User: A lysine on one of the target's helices sits among aspartates from an antibody's light chain. The target is a Roadblock/LC7 domain-containing protein from Bradymonadaceae, and the binder is an Fv.

Target: MNVVDFHQERRRKRSPKAHIAIGYQLEHIFKTQNLNNFVLGDSSGLLLAGAGDADEAAALAAYAPVLETYRGKSRGKVFAKLASMVPGFNPSTMSIRSFDIDGETLYLCSVGRESAARQASLYRAITGIRRILKQTAAAA

Starting binder: VH: EVQLVESGGGLVQPGGSLRLSCAASGFGVSDFPIHWVRQAPGKGLEWVARIKLSEGTTRYADSVKGRFTISADTSKNTAYLQMNSLRAEDTAVYYCSRGENPKLHGLGVWGQGTLVTVSS VL: DIQMTQSPSSLSASVGDRVTITCRASQDIDDDLAWYQQKPGKAPKLLIYSADLLHSGVPSRFSGSRSGTDFTLTISSLQPEDFATYYCQQTDKTPYTFGQGTKVEIK

Here is the predicted structure of the unmutated complex.
Amino acid sequence: MNVVDFHQERRRKRSPKAHIAIGYQLEHIFKTQNLNNFVLGDSSGLLLAGAGDADEAAALAAYAPVLETYRGKSRGKVFAKLASMVPGFNPSTMSIRSFDIDGETLYLCSVGRESAARQASLYRAITGIRRILKQTAAAA
Amino acid sequence: EVQLVESGGGLVQPGGSLRLSCAASGFGVSDFPIHWVRQAPGKGLEWVARIKLSEGTTRYADSVKGRFTISADTSKNTAYLQMNSLRAEDTAVYYCSRGENPKLHGLGVWGQGTLVTVSS
Amino acid sequence: DIQMTQSPSSLSASVGDRVTITCRASQDIDDDLAWYQQKPGKAPKLLIYSADLLHSGVPSRFSGSRSGTDFTLTISSLQPEDFATYYCQQTDKTPYTFGQGTKVEIK
Repeated sequence: MNVVDFHQERRRKRSPKAHIAIGYQLEHIFKTQNLNNFVLGDSSGLLLAGAGDADEAAALAAYAPVLETYRGKSRGKVFAKLASMVPGFNPSTMSIRSFDIDGETLYLCSVGRESAARQASLYRAITGIRRILKQTAAAA
Repeated sequence: EVQLVESGGGLVQPGGSLRLSCAASGFGVSDFPIHWVRQAPGKGLEWVARIKLSEGTTRYADSVKGRFTISADTSKNTAYLQMNSLRAEDTAVYYCSRGENPKLHGLGVWGQGTLVTVSS
Repeated sequence: DIQMTQSPSSLSASVGDRVTITCRASQDIDDDLAWYQQKPGKAPKLLIYSADLLHSGVPSRFSGSRSGTDFTLTISSLQPEDFATYYCQQTDKTPYTFGQGTKVEIK
């Protein structure tokens, strides 16, 4: 199943489903930056939102926290396994950024051609995700 | 916090049926593989079944295939093991467990188990 | 089905000892092996997954290694709380078979 399925009707300002709002933001950047994959996952490897191939998104979300936990030979092993699942995943195309919100660590993963515009978009994506999560937490 | 709680164990006669429940909290049963693992008194661990709702797949050990059915109800966030045609060798503590990660293997979350005794 | 042959079936050791438990797979399972600790009356506890990756919260005295189809769990300096039964499990292909277990007892 392709994770772009979360890409549906626009949500109102008071969205009860943060996943949908985040999904639209990721889809927008995925398209405008011509990425192969753009994925948000949590510390347990759960895919929260993503754009691109569904199986690749699931793999990126699952492996991101492991890649960021281990160093050296162990990290290299995990990296090689993920690279076998995600075409185009290599040190020059991939980015994994972790950030904390409300006691949770989330992982934003992208695969695609490196550029300054992409870097700026990744920072903006984190800011937007934080805003969406704070708004929906307050509404609950 | 992430928890699994089994229920539904008890005494049942050979040929009987029993349904075990695995109530999950702190995560959705649709998001992680859910497994059943059993342990006969004084014996080792035996993997029984697994459900992956994300893929719509179920898998079973040969010893239970055709007799046991694993399922889940997302509205109740609960997995089930329907056990039919029970035999004395099915006597065990039944654990439900969750994979550590949706893709990486290892059973990182376990319930406390529920005892099933199959005896005349 | 993949057979997991675990050895020894039991061992006696003293606090501070280095303990090694081995598990052999009947066919290649890549790194898809987990190690569990189980104390009487309790559910198993995951120690190591993917052959050598330490599960969160598990003390660093536990380590795992792989050589081909041979897998090893090592406890570098046995502690009083480590007396338990240990199981390996292959996680490559269903059915996800366990080894027979190794009981570690205090000498």

How do they meet?

Reply: Structures and outcomes here are all computed, so each verdict on binding is a prediction, not a measurement. Numbering is sequential along each chain, with H: marking the heavy chain, L: the light chain and no prefix the target.

That lysine is Lys77. The light chain faces it, along with Lys81, Val78 and the loop residue Tyr70. CDR-H3 lies along a helix bearing Ala58, Ala59, Ala62, Tyr63 and Val66, and joins CDR-H1 against the loop from Ser44 to Leu46. Each trial mutates the template, the best design so far.

User: Is the variant with tryptophan in place of H:Leu104 and glutamine in place of L:Tyr49 predicted to bind worse than the template?

Reply: Yes, far worse. H:Leu104 in CDR-H3 rests on Tyr63 and Val66, while the framework residue L:Tyr49 grazes Val66 and Tyr70. The variant has no reliable pose. Tryptophan may be too bulky, but either mutation could be responsible.

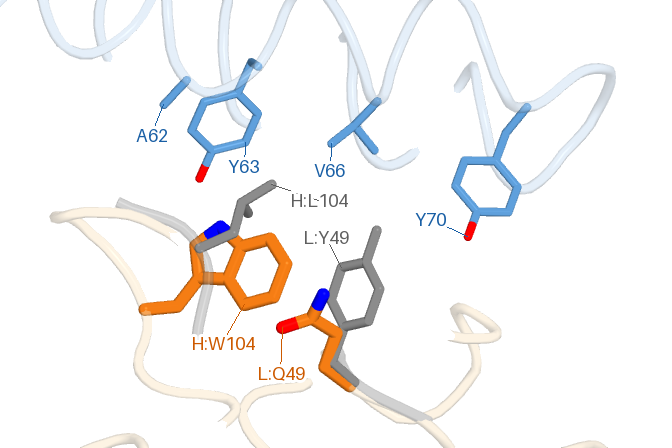
Tryptophan at H:104 and glutamine at L:49, laid onto the template's pose near Tyr63, Val66 and Tyr70, with old side chains gray, new ones orange and target residues blue. Each close-up shows one of several predicted models, with close polar atoms joined by dashes; the description keeps to bonds found in a majority of the models.

User: Does isoleucine in place of H:Leu104, on its own, tend to improve or spoil predicted binding?

Reply: It tends to spoil it badly. Leucine's packing on Tyr63 and Val66 gives way to an uncertain pose. Isoleucine is the same size but branches nearer the backbone, which may not suit the loop as it stands.

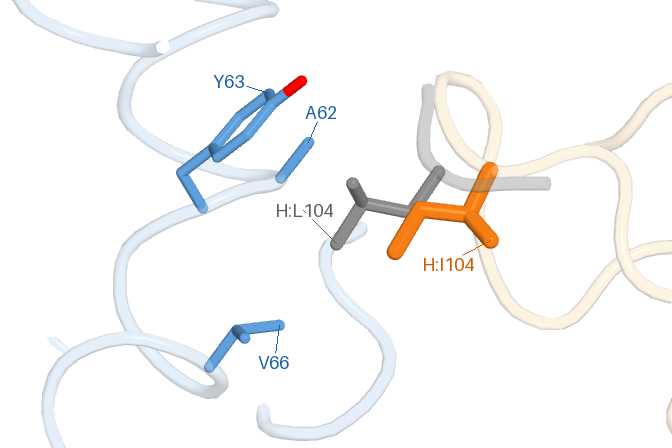
Isoleucine at H:104, laid onto the template's pose near Ala62, Tyr63 and Val66.

User: Does the variant with tyrosine in place of H:Phe32 lose affinity?

Reply: Yes, a large loss is predicted. This CDR-H1 phenylalanine lies against Ser44, and with tyrosine the binder cannot be placed dependably. Perhaps the added hydroxyl finds no room or no hydrogen-bonding partner.

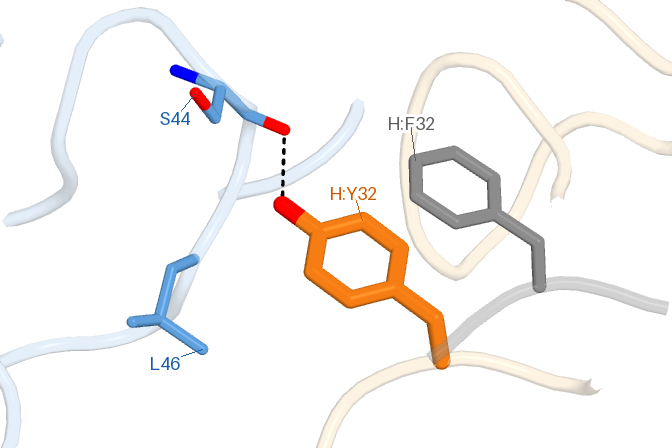
Tyrosine at H:32, with Ser44 and Leu46.

User: With tyrosine in place of H:Asp31 and tryptophan in place of L:Leu53, is the binder expected to keep, gain or lose binding?

Reply: It is likely to lose a great deal. In the template, H:Asp31 in CDR-H1 touches Leu46, and L:Leu53 in CDR-L2 sits against Tyr70 and Val78. No trustworthy pose emerges with the larger rings. Crowding is plausible at either position.

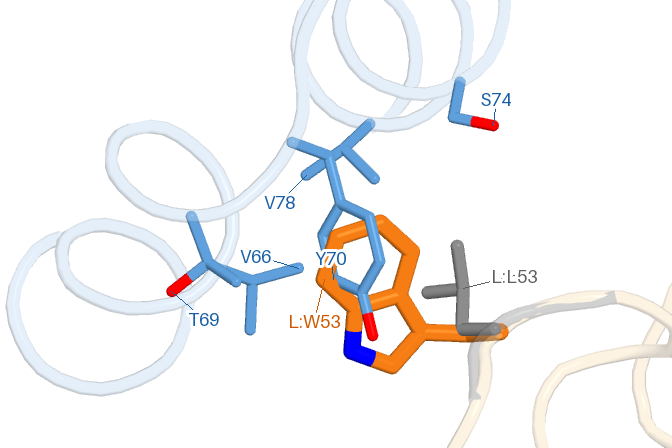
Tryptophan at L:53, laid onto the template's pose near Val66, Tyr70, Ser74 and Val78.

User: Are glutamine in place of L:Asp52 and methionine in place of L:Leu53 likely to hurt the interaction?

Reply: Yes, they likely hurt it severely, and the pose is unresolved. L:Asp52 forms a salt bridge with Lys77 that neutral glutamine cannot make, and methionine puts a flexible chain where leucine meets Tyr70 and Val78. The two effects cannot be separated.

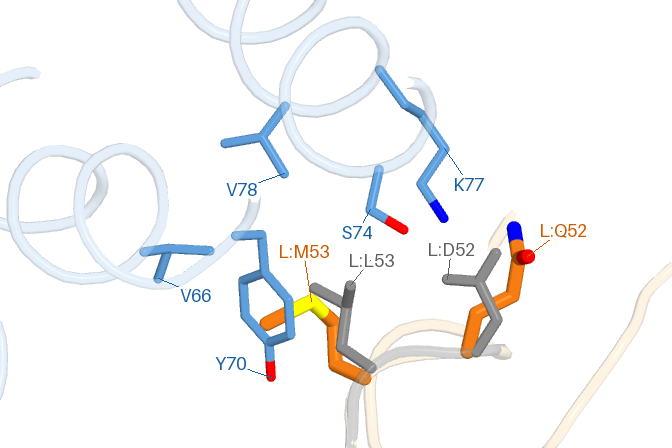
Glutamine at L:52 and methionine at L:53, laid onto the template's pose near Tyr70, Lys77 and Val78.

User: Is the variant with leucine in place of H:Asp31 worse at binding than the template?

Reply: Yes, it is predicted to be worse. Aspartate's neighbor Leu46 might seem to invite a hydrophobic partner, yet the variant has no dependable pose. The contacts do not explain why aspartate is preferred.

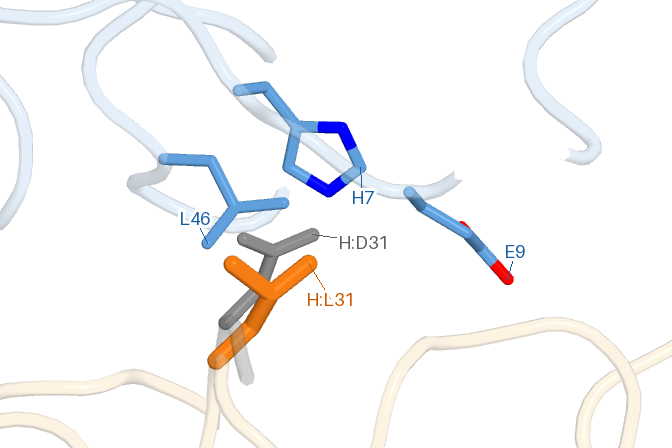
Leucine at H:31, with His7, Glu9 and Leu46.

User: Do leucine in place of H:Lys103 and isoleucine in place of H:Leu104 together improve or spoil predicted binding?

Reply: They improve it, and this variant becomes the template. Lysine lies across Ala58, Ala59 and Ala62. In a shifted pose, leucine covers Ala58 and Ala62, while isoleucine retains Tyr63 and Val66.

Alanines offer a charged side chain nothing to pair with, so leucine plausibly suits them better. Since the same isoleucine fares badly beside lysine, the benefit depends on H:Leu103, though that leucine is untested alone.

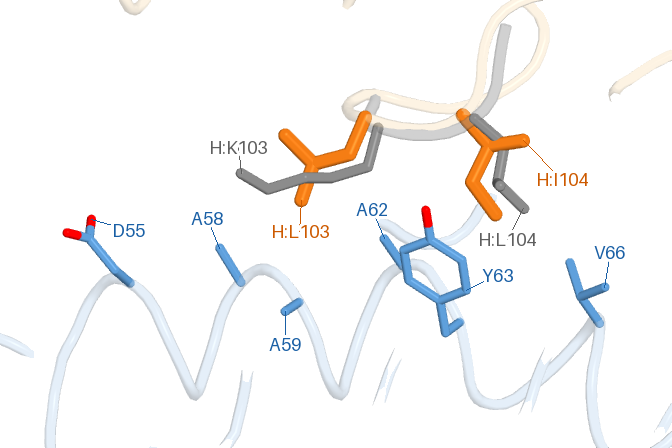
Leucine at H:103 and isoleucine at H:104, with Ala58, Ala59, Ala62, Tyr63 and Val66.

User: Does the variant with glycine in place of L:Asp30 and phenylalanine in place of L:Ala51 lose affinity?

Reply: Yes, affinity is predicted to fall. In the template, L:Asp30 in CDR-L1 forms a salt bridge with Lys81, and L:Ala51 has no lasting contact. The pose moves, glycine loses the bridge and phenylalanine leans on Lys77. The new packing may not repay the lost charge pair, though neither mutation is isolated.

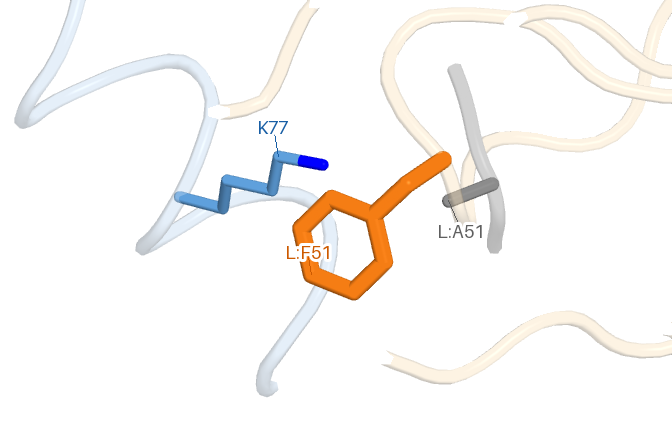
Phenylalanine at L:51, with Lys77.

User: With alanine in place of H:Pro33 and leucine in place of H:Ile104, is binding expected to hold, rise or fall?

Reply: It is expected to fall sharply. Neither proline nor alanine at H:33 touches the target steadily, and leucine meets Tyr63 and Val66 as isoleucine does. H:Phe32 even gains Leu46, and H:Leu103 gains Ala59, so the contacts do not account for the loss. Proline may brace CDR-H1, or isoleucine may fit better beside H:Leu103.

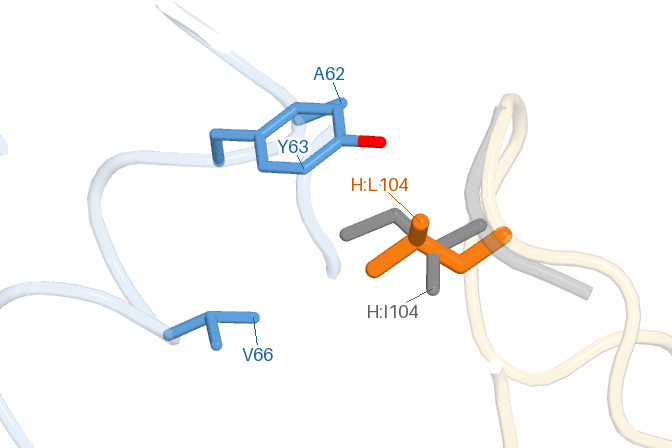
Leucine at H:104, with Ala62, Tyr63 and Val66.

User: Is glycine in place of L:Asp52 likely to hurt the interaction?

Reply: Yes, it likely does major harm. The carboxylate that pairs with Lys77 is gone, and no credible pose remains. Together with the earlier glutamine variant, this suggests that the negative charge matters, although glycine could also loosen CDR-L2.

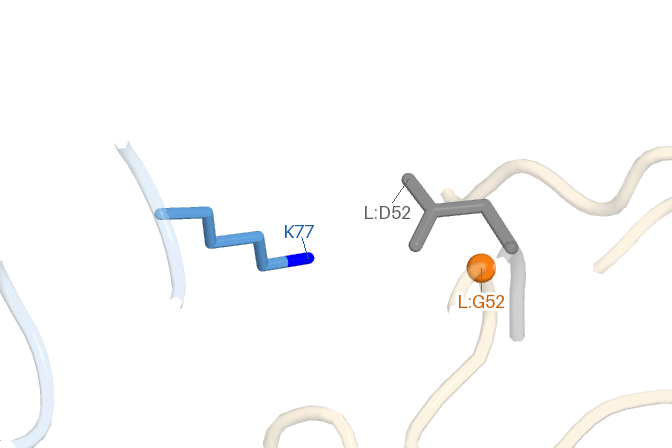
Glycine at L:52, with Lys77.

User: Is the variant with isoleucine in place of L:Leu53 predicted to bind worse than the template?

Reply: Yes, worse. Leucine here reaches Tyr70, Ser74 and Val78, whereas isoleucine keeps only Tyr70. H:Leu103 picks up Ala59, but the L:Asp30 bridge to Lys81 disappears, as does a hydrogen bond from H:Asn101 to the Ser44 backbone. With size unchanged, shape is the probable cause.

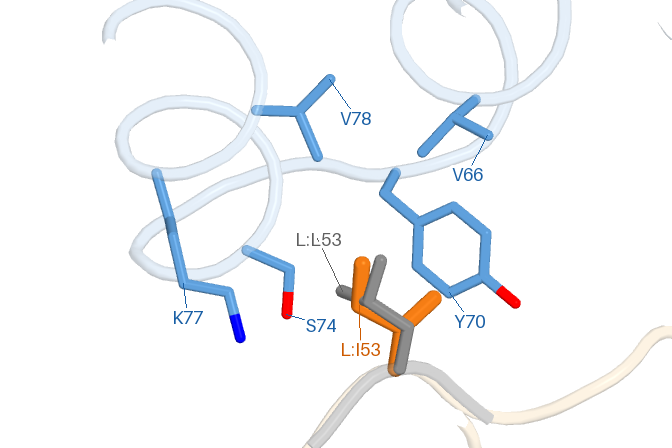
Isoleucine at L:53, with Tyr70, Ser74 and Val78.

User: Does isoleucine in place of H:Glu100 tend to improve or spoil predicted binding?

Reply: It tends to improve it, so this mutation joins the template. Both side chains at this CDR-H3 position only brush Ser44. The pose shifts, L:Tyr49 settles against Tyr70, and H:Asn101 gives up its hydrogen bond to Ser44. Direct contact does not explain the gain, which may come from reshaping the loop or removing a charge near the interface.

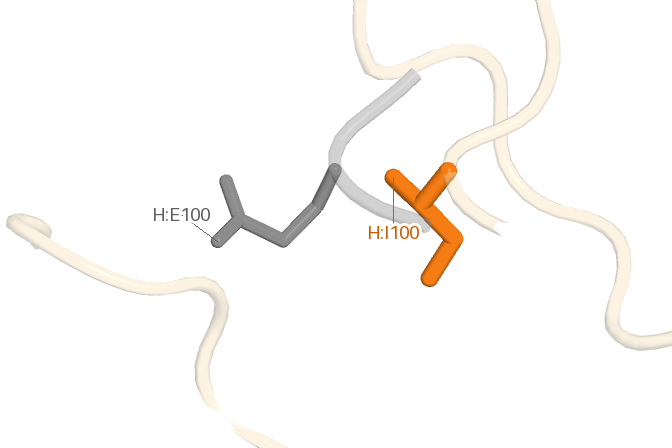
Isoleucine at H:100, with no target residue close enough to draw.

User: Does the variant with asparagine in place of L:Ser50 lose affinity?

Reply: Yes, a loss is predicted. The serine in CDR-L2 makes a backbone hydrogen bond to Lys77, while asparagine merely skims Tyr63. The binder shifts and H:Ile104 leaves Val66. A small side chain may be what lets the backbone approach closely.

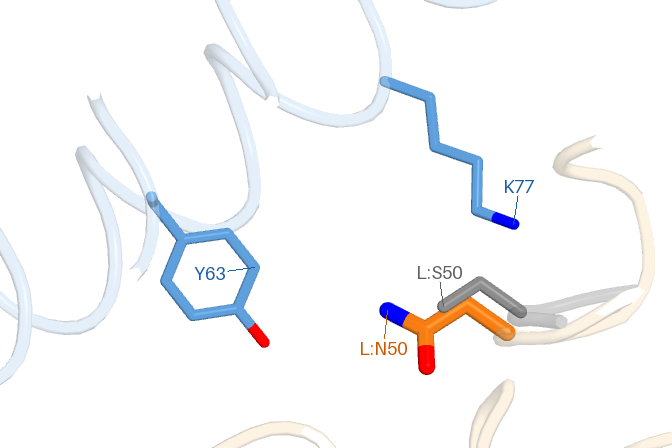
Asparagine at L:50, with Tyr63 and Lys77.

User: With valine in place of H:Ile104 and tyrosine in place of L:Leu53, is the binder expected to keep, gain or lose binding?

Reply: It is likely to lose heavily. Valine still meets Tyr63 and Val66, and tyrosine adds Val66 to leucine's contact with Tyr70. In the altered pose, L:Asp32 pairs with Lys81, and L:Asp52 hydrogen-bonds to Tyr70 and Ser74.

However, H:Leu103 leaves Ala58, L:Asp31 stops packing against Lys77, and L:Tyr49 loses its hydrogen bond to Tyr70. Either mutation could be unseating the binder.

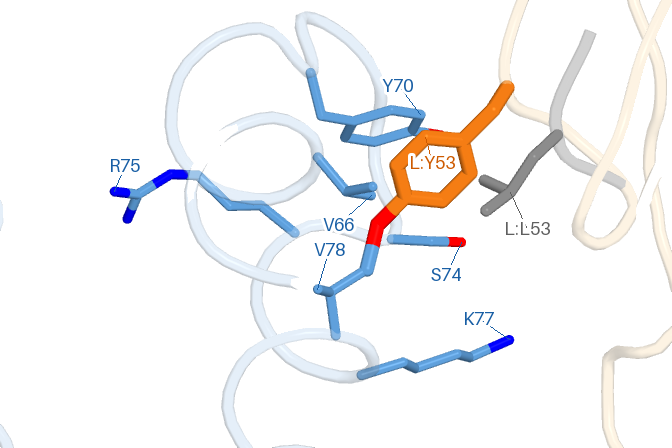
Tyrosine at L:53, with Val66, Tyr70, Ser74 and Val78.

User: Is phenylalanine in place of L:Leu53 likely to hurt the interaction?

Reply: Yes, it likely hurts it. The ring reaches beyond Tyr70 to Val66, Ser74 and Val78. As the pose moves, H:Leu103 gains Ala59 and L:Asp52 bonds to Ser74, but Tyr70 loses both its packing with L:Tyr49 and its hydrogen bonds to L:Tyr49 and the L:Leu54 backbone. Wider contact apparently cannot make up for a weaker hold on Tyr70.

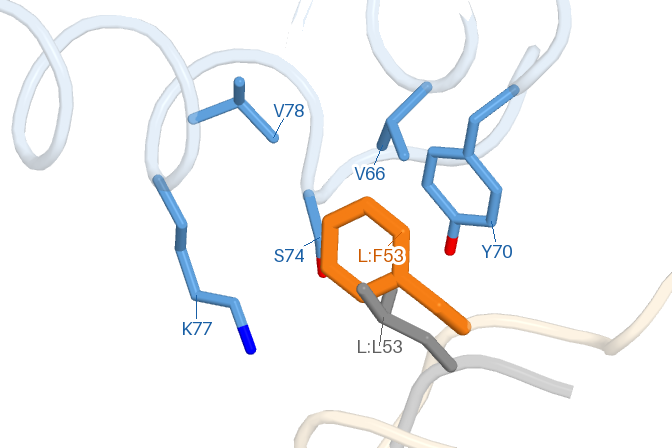
Phenylalanine at L:53, with Val66, Tyr70, Ser74 and Val78.

User: Is the variant with arginine in place of L:Leu53 predicted to bind worse than the template?

Reply: Yes, far worse. Where leucine meets Tyr70, arginine also spans Val66 and Val78 and hydrogen-bonds to the Ser74 backbone. H:Asn101 regains its bond to Ser44, but the shifted pose puts L:Arg66 near the similarly charged Lys77. It also breaks the packing of H:Leu103 on Ala58 and of L:Asp31 on Lys77, and the L:Tyr49 hydrogen bond to Tyr70. A long, positive side chain seems ill suited to a hydrophobic patch beside lysines.

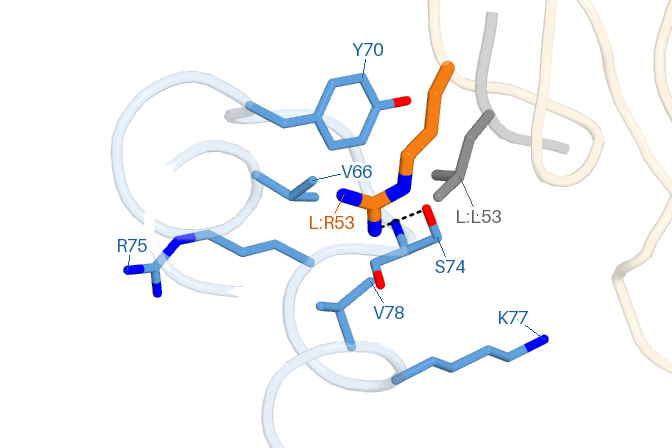
Arginine at L:53, with Val66, Tyr70, Ser74, Lys77 and Val78.

User: Which design comes out best overall?

Reply: The one carrying H:Ile100, H:Leu103 and H:Ile104. It is predicted to bind far better than the starting design, and its interface is modelled with confidence.

Final binder: VH: EVQLVESGGGLVQPGGSLRLSCAASGFGVSDFPIHWVRQAPGKGLEWVARIKLSEGTTRYADSVKGRFTISADTSKNTAYLQMNSLRAEDTAVYYCSRGINPLIHGLGVWGQGTLVTVSS VL: DIQMTQSPSSLSASVGDRVTITCRASQDIDDDLAWYQQKPGKAPKLLIYSADLLHSGVPSRFSGSRSGTDFTLTISSLQPEDFATYYCQQTDKTPYTFGQGTKVEIK

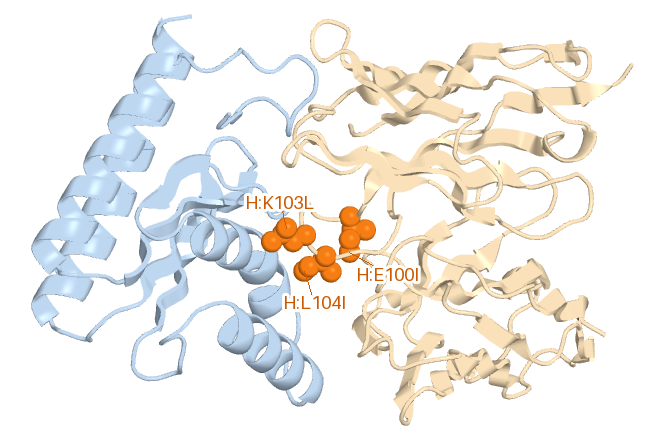
The final complex, with the target pale blue, the binder pale orange and the side chains that differ from the start as orange spheres.

User: What does this target want from a binder?

Reply: The predictions favor aliphatic side chains along the alanine-rich helix: leucine at H:103 over Ala58 and Ala62, paired with isoleucine at H:104 on Tyr63 and Val66. Isoleucine also beats glutamate at H:100, apparently indirectly. Nearby, H:Asn101 bonds to the Ala62 backbone, while H:Asp31, H:Phe32 and H:Pro102 cover Ser44 to Leu46.

At the lysines, they favor negative charge, with L:Asp31 and L:Asp52 on Lys77 and L:Asp30 on Lys81, plus a small serine at L:50. Tyr70 is held by L:Tyr49, the L:Leu54 backbone and L:Leu53, where no replacement tried matches leucine.

They argue against removing the light chain's salt bridges, putting bulk, a different branch or positive charge at L:53, adding a hydroxyl at H:32, or making H:31 hydrophobic. Extra contacts are a poor guide when they come at the expense of the existing hold on Tyr70 and Lys77.